# Substitutions in a minibinder against a plant glutathione peroxidase

A tryptophan, carrying the largest ring system of any standard amino acid, sits in a loop of the target, a glutathione peroxidase from flowering plants (Mesangiospermae). Its surroundings include other aromatic residues and side chains of both charges.

Target sequence: MGGQSSKSVHEFIVKDAKGNDVNLSQYKGKVLLIVNVASQCGYTDQHYAEMAQLYEKYKDQGLEILAFPCNQFGAQEPGTNEEIQELACNRFKAKYPLFAKIDVNGQKQTPLYKYLKSSKSGLFRESIKWNFTKFLVDKQGNVVGRFTPENTPPGIEKDIKKLLGVASTNE

Starting binder sequence: QRSRSYTFEELLSKFYALWKRRDSMSKREMKREFERLLEMARGDETLKRKVDFLIELYDEGEFNEDVKKRLEKALAR

Structure prediction before any mutation:
Amino acid sequence: MGGQSSKSVHEFIVKDAKGNDVNLSQYKGKVLLIVNVASQCGYTDQHYAEMAQLYEKYKDQGLEILAFPCNQFGAQEPGTNEEIQELACNRFKAKYPLFAKIDVNGQKQTPLYKYLKSSKSGLFRESIKWNFTKFLVDKQGNVVGRFTPENTPPGIEKDIKKLLGVASTNE
Amino acid sequence: QRSRSYTFEELLSKFYALWKRRDSMSKREMKREFERLLEMARGDETLKRKVDFLIELYDEGEFNEDVKKRLEKALAR
Repeated sequence: MGGQSSKSVHEFIVKDAKGNDVNLSQYKGKVLLIVNVASQCGYTDQHYAEMAQLYEKYKDQGLEILAFPCNQFGAQEPGTNEEIQELACNRFKAKYPLFAKIDVNGQKQTPLYKYLKSSKSGLFRESIKWNFTKFLVDKQGNVVGRFTPENTPPGIEKDIKKLLGVASTNE
Repeated sequence: QRSRSYTFEELLSKFYALWKRRDSMSKREMKREFERLLEMARGDETLKRKVDFLIELYDEGEFNEDVKKRLEKALAR
């Protein structure tokens, strides 16, 4: 099940870095930032640093960052899942989940990414174009935004705050 | 069949020229020019994906001269 017949990101199961199933229904009520990542890209250092800051700032208010390594853009994520996880944790201080390396385009694309690309807007139907493409998902599992790697975290932070309700209430 | 000897730098330069005159072109004309750029990248999947990324940045209104400089580094490898 996947693609345009699904109503929510929460209907998908993905693999963690060890190959275990992770049901995204566990993220109901959370705002999700879903990102295809690579460790050897010109965008890597800035994105990992800014994502780490964003996560620390909003994780206790309901933000989750779901990172999916992908080698399809310039072969810039060649390592094993373990090597990728260790680099993200130790060098880039990622404390949010990194999942198993995936394909985001083509016949072997994961069902999650087929759904992300096909959500209601025509622009969301287009293939992933590069590393660090970001999807923003509301608390109900609806895809509400797609951002290129040139969209820096400050611009996305405003959208995240709106979805979290930070400006109107505190936890 | 024509030679496909374009480099990314050459295609980025052609894309930049289109971007500079974007206000004198319709959306349909620009789409045709983008299709021509993709055709020039035929046979080189990595180059084709880089051109697709440029088109995405154009469609999102995110391309500018600073981005051009960053892309020369970010898409290198």

All structures and outcomes described here were computed, and none was measured. Each candidate carried a single substitution in the 77-residue binder and was compared with the parent, the best design up to that point.

## E56L

Glu56, in the binder's third helix, had no assignable contacts because the starting design had no reliable placement on the target. Introduced into the binder, E56L gave a lower predicted affinity. The candidate could not be placed reliably either, so contacts offered no explanation. The starting design remained the parent.

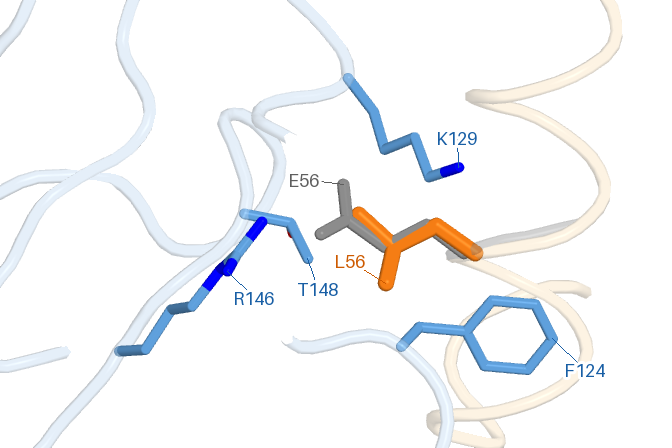
E56L is shown near target Phe124, Lys129, Arg146 and Thr148, with the old side chain in gray, the new one in orange and target residues in blue. These views use one predicted model apiece and draw its polar contacts as dashes; some don't hold up in repeat predictions, and the text doesn't count them.

## L75V

Binder Leu75, in the fourth helix, likewise had no known partners. The model suggested that L75V left affinity lower than before. Valine is shorter than leucine and less favorable in a helix, but with the binding mode still uncertain, neither property could be tied to the result. Leucine was kept.

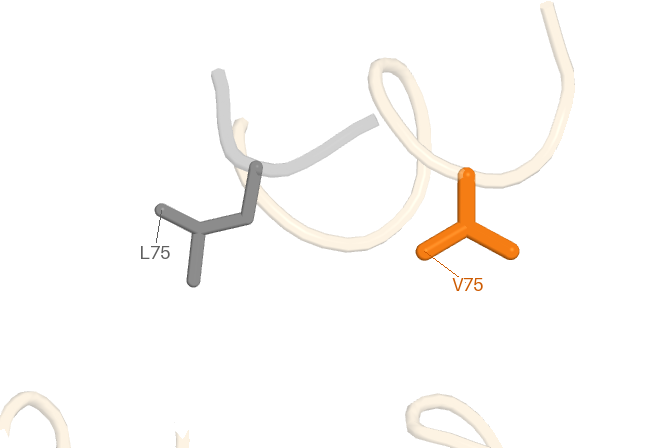
L75V is shown with the old binder laid onto the new pose and no target residue close enough to draw.

## A74I

The neighboring binder residue, Ala74, offered only a methyl group and had no established contacts. The A74I variant was predicted to gain a great deal of affinity. The binder now took up a well-defined position, with Ile74 resting against target Gly42 and Tyr43.

Glycine leaves the backbone exposed, and tyrosine presents a broad ring. A larger hydrophobic side chain probably covered this surface where alanine could not, helping to settle the whole interface. A74I became the parent.

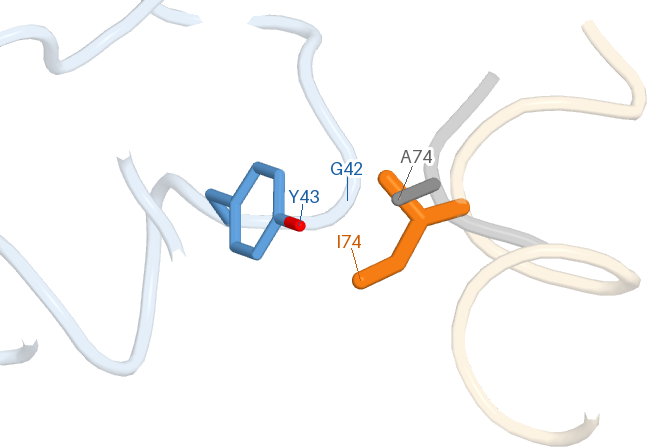
A74I is shown beside target Gly42 and Tyr43.

## I74R

The next substitution replaced the binder's Ile74, which lay against target Gly42 and Tyr43, with arginine. I74R severely compromised the predicted affinity, and the defined binding mode disappeared. Arginine is long and flexible, and its charged tip is costly to bury. Together with the alanine result, this suggested that the patch needed compact, nonpolar bulk. Isoleucine stayed.

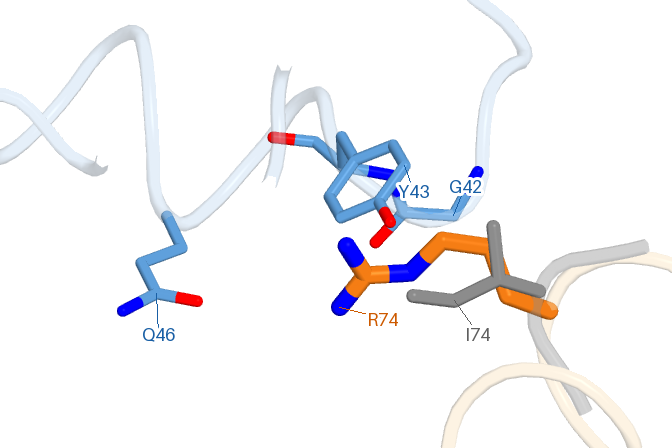
I74R is shown laid onto the earlier design's pose, near target Gly42, Tyr43 and Gln46.

## E56W

In the parent, binder Glu56 formed a salt bridge with target Arg146 and lay against target Lys129 and Thr148. The model suggested that E56W left affinity far lower than before.

Trp56 touched a wider stretch of the target: Lys129, Thr133, Arg146, Phe147 and Thr148. Binder Asp52 also gained a salt bridge to target Lys129, and binder Glu60 met target Thr148. However, the salt bridge to Arg146 was gone, and binder Arg49 no longer packed against target Gln72 and Trp130. The added contacts apparently could not repay the lost charge pairing and the disturbance farther along the helix. Glutamate was retained.

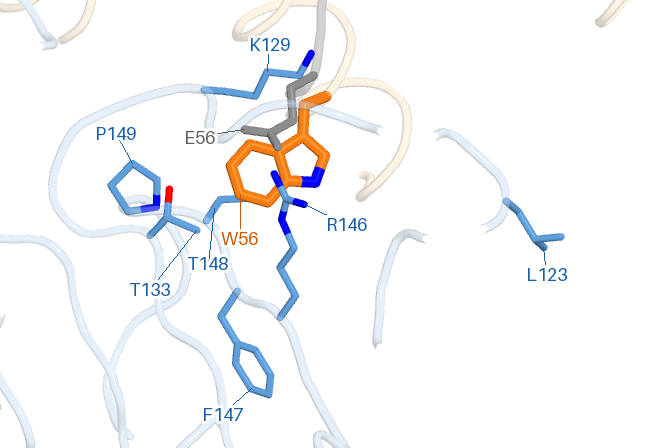
E56W is shown among target Leu123, Lys129, Thr133, Arg146, Phe147, Thr148 and Pro149.

## E62L

Glu62, in the loop between the binder's third and fourth helices, hydrogen-bonded to target Thr148 and Asn151 and also nestled against the threonine. The E62L variant was expected to lose much of the parent's affinity. No dependable placement was found for it. A leucine side chain cannot form hydrogen bonds, so the substitution probably removed a polar anchor for the loop. The parent was unchanged.

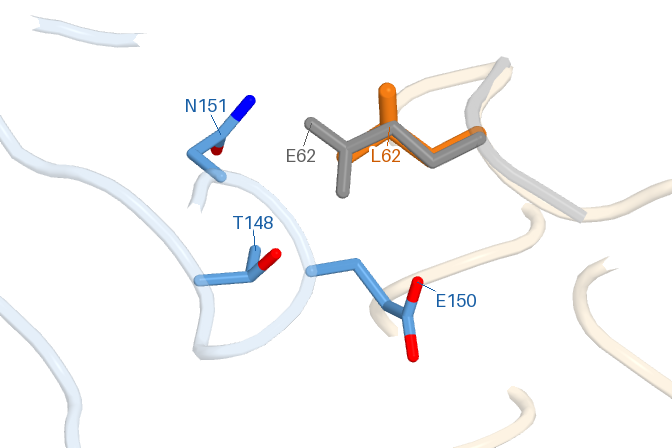
E62L is shown near target Thr148, Glu150 and Asn151.

## F53L

Phe53, in the binder's third helix, sat among target Tyr43, Lys129, Trp130 and Pro149. Introduced into the binder, F53L gave a reduced predicted affinity. Leu53 still touched Lys129, Trp130 and Pro149 but no longer reached Tyr43, and binder Arg49 lost its packing against target Gln72. Although hydrophobic, leucine seemed too small to span the space that the flat ring had filled. Phenylalanine was kept.

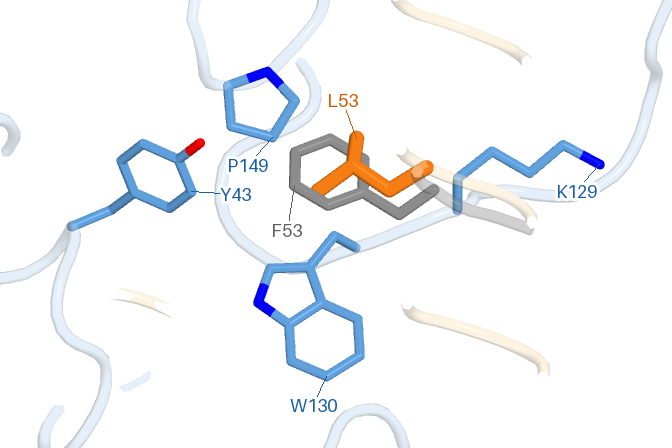
F53L is shown with target Tyr43, Lys129, Trp130 and Pro149.

## F53Y

Tyrosine at binder position 53 added a hydroxyl to the ring that lay among target Tyr43, Lys129, Trp130 and Pro149. The model suggested that F53Y left affinity about where it was.

Tyr53 preserved all of that packing and added hydrogen bonds to target Tyr43 and the backbone of target Glu150. A hydroxyl must give up bonds to water as it enters an interface, which may explain why the new bonds brought no clear benefit. The substitution was not carried forward.

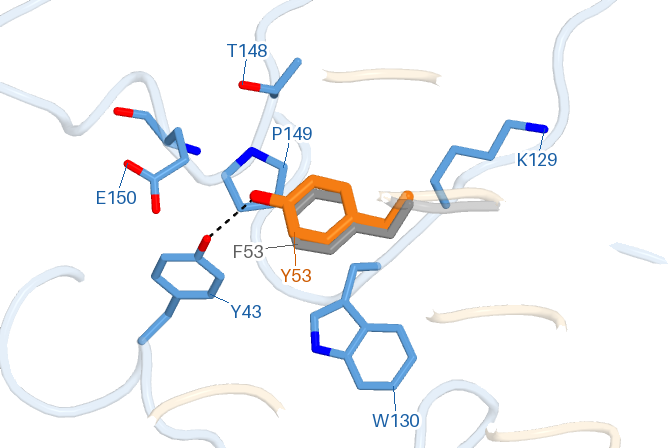
F53Y is shown with target Tyr43, Lys129, Trp130, Thr148, Pro149 and Glu150.

## R49N

Arg49, one helical turn from Phe53 in the binder, hydrogen-bonded to the backbone of target Gln72 and lay against target Gln72, Phe73 and Trp130. The R49N variant was predicted to gain affinity.

Asn49 kept the backbone hydrogen bond and the contacts with both aromatic residues, giving up only the packing against Gln72. Contacts alone did not explain the gain. A short, neutral amide may have done the same job with less flexibility to lose and no charge to shield from water. R49N/A74I became the parent.

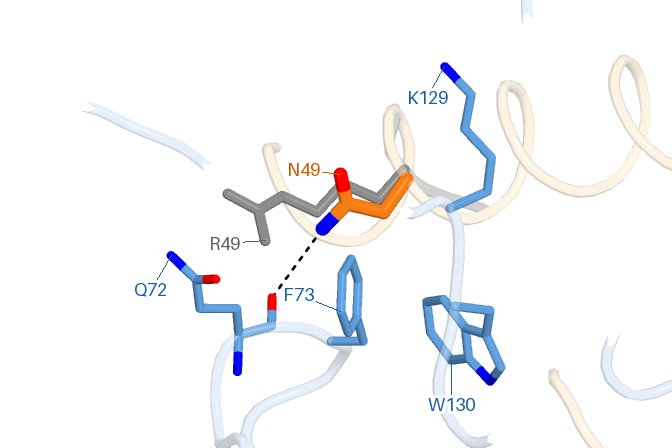
R49N is shown beside target Gln72, Phe73, Lys129 and Trp130.

## F53Y in the R49N/A74I background

In the new parent, binder Phe53 still touched target Tyr43, Lys129, Trp130 and Pro149. Introduced here, F53Y left the predicted affinity essentially conserved. Tyr53 again kept the packing and hydrogen-bonded to target Tyr43 and the Glu150 backbone, while binder Asn49 lost its bond to the backbone of target Gln72. The similar outcome in both backgrounds suggested that the ring mattered more than the hydroxyl. Phe53 remained.

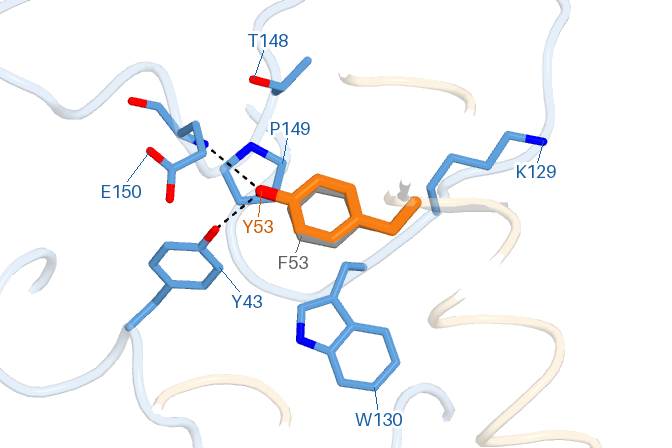
F53Y is shown in the Asn49 binder, near target Tyr43, Lys129, Trp130, Thr148, Pro149 and Glu150.

## D52E

Asp52, in the binder's third helix, rested against target Lys129. The model suggested that D52E left affinity roughly unchanged. Glu52 only grazed target Ser127 and Lys129. With the negative charge preserved, the exact reach of this side chain seemed to matter little, and the parent kept its aspartate.

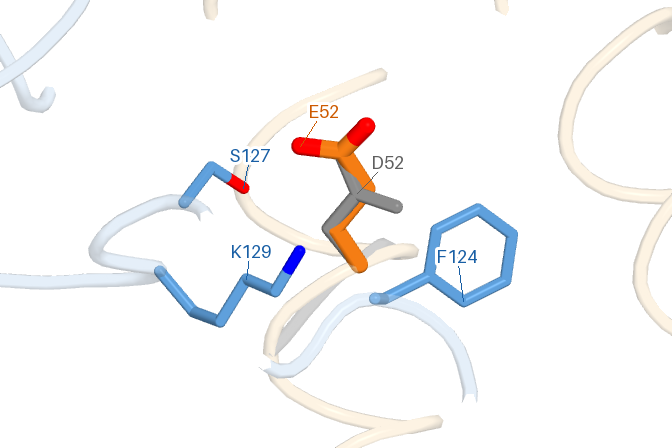
D52E is shown near target Phe124, Ser127 and Lys129.

## S3D

Ser3, in a loop at the binder's amino terminus, had no persistent contact with the target. The S3D variant was expected to keep about the affinity of the parent. Asp3 found no lasting partner either, so the added charge probably lay too far from the interface to count. The substitution was not adopted.

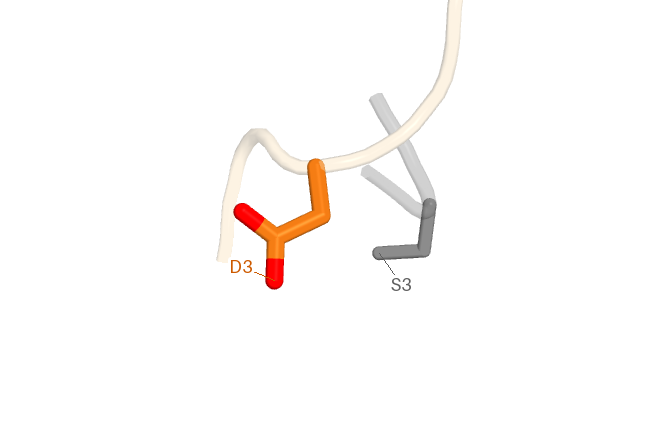
S3D is shown with no target residue near enough to draw.

## E56R

This candidate reversed the charge of binder Glu56, which paired with target Arg146 and touched target Lys129 and Thr148. Introduced into the binder, E56R sharply lowered the predicted affinity and left no well-defined complex.

In the parent's arrangement, the arginine would have faced the positive charges of Arg146 and Lys129, presumably turning attraction into repulsion. Leucine, tryptophan and arginine had all fared worse than glutamate, consistent with a need for negative charge here, although leucine was tested before the binder had a settled position. Glu56 stayed.

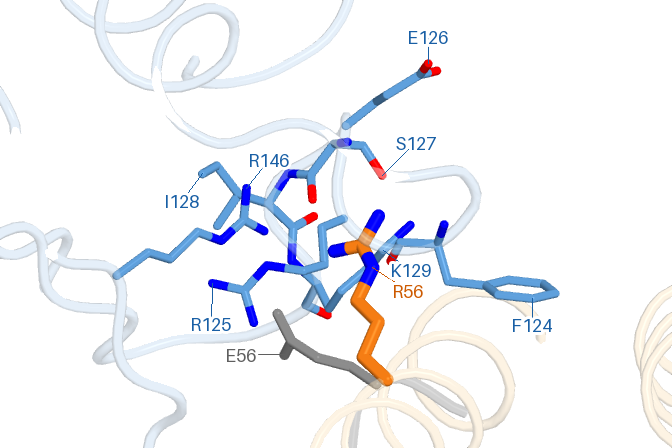
E56R is shown laid onto the earlier design's pose, near target Phe124, Arg125, Glu126, Ser127, Ile128, Lys129 and Arg146.

## D59A

Asp59, late in the binder's third helix, did not consistently touch the target. The model suggested that D59A left affinity much as it was. Ala59 picked up a contact with target Leu123, but a methyl group at the rim of the interface probably buried too little surface to matter. The parent was retained.

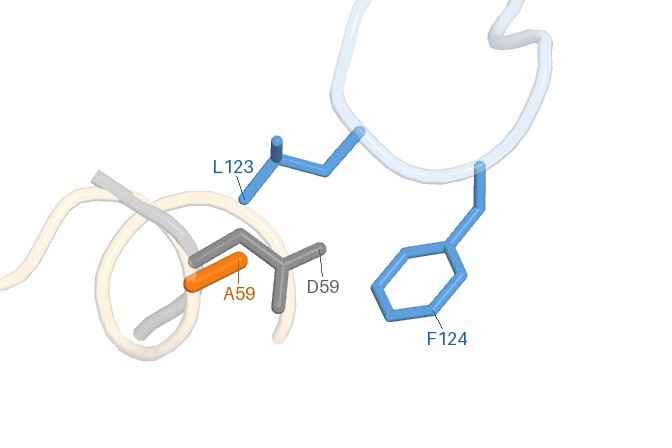
D59A is shown beside target Leu123 and Phe124.

## F53P

Proline was next placed at binder position 53, where phenylalanine touched target Tyr43, Lys129, Trp130 and Pro149. The F53P variant was predicted to lose affinity heavily, and it could not be positioned with confidence. Proline lacks both the aromatic ring and the backbone amide hydrogen that a helix relies on. It probably emptied the site and may also have distorted the helix bearing Asn49 and Glu56. The substitution was discarded.

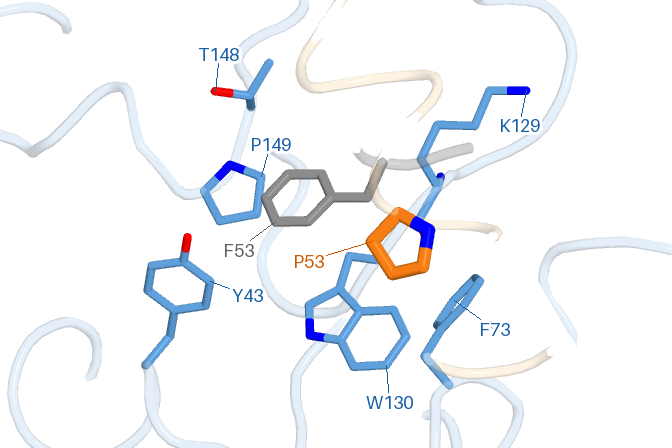
F53P is shown laid onto the earlier design's pose, near target Tyr43, Phe73, Lys129, Trp130, Thr148 and Pro149.

## F53N

Asparagine put a small, polar amide in place of the binder's Phe53 ring, among the same target residues. F53N greatly compromised the predicted affinity, and no reliable binding mode emerged. The series suggested a need for a large hydrophobic surface: tyrosine matched phenylalanine, leucine fell short, and proline and asparagine fell far short. The parent stood.

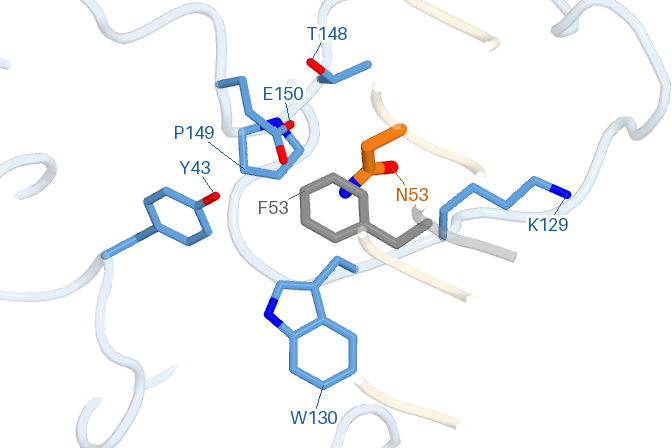
F53N is shown with target Tyr43, Lys129, Trp130, Thr148, Pro149 and Glu150.

## The R49N/A74I design

The best design overall was R49N/A74I, with a confidently modelled interface and a predicted affinity far above that of the starting binder.

Final binder sequence: QRSRSYTFEELLSKFYALWKRRDSMSKREMKREFERLLEMARGDETLKNKVDFLIELYDEGEFNEDVKKRLEKILAR

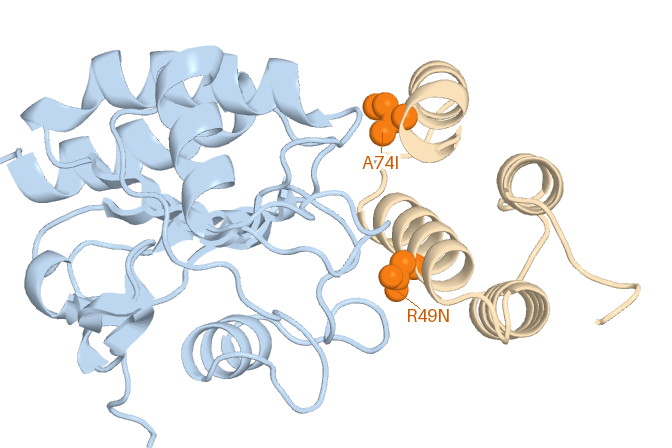
The whole final complex is shown with the target in pale blue, the binder in pale orange and the side chains that differ from the start as orange spheres.

## What the predictions favored

The predictions favored a hydrophobic core on the binder's third and fourth helices. Position 53 called for an aromatic ring, phenylalanine or tyrosine, among target Tyr43, Lys129, Trp130 and Pro149. Position 74 did best with isoleucine against target Gly42 and Tyr43. Leucine was preferred to valine at position 75, which met target Trp130 in the final model.

Around this core, the predictions favored specific polar partners: glutamate at 56 for target Arg146, glutamate at 62 for target Thr148, and asparagine at 49 for the backbone of target Gln72. Binder Arg70 also formed a salt bridge with target Glu150, and binder Arg77 bonded to the backbone of target Gln40, though neither was tested by substitution. Binder positions 3, 52 and 59 tolerated the changes tried.

The changes to avoid were a non-aromatic residue at 53, alanine or arginine at 74, loss or reversal of the negative charge at 56, and a nonpolar replacement at 62. Extra contacts alone did not raise predicted affinity, which appeared to depend more on matching each side chain's shape and charge to its patch of the target.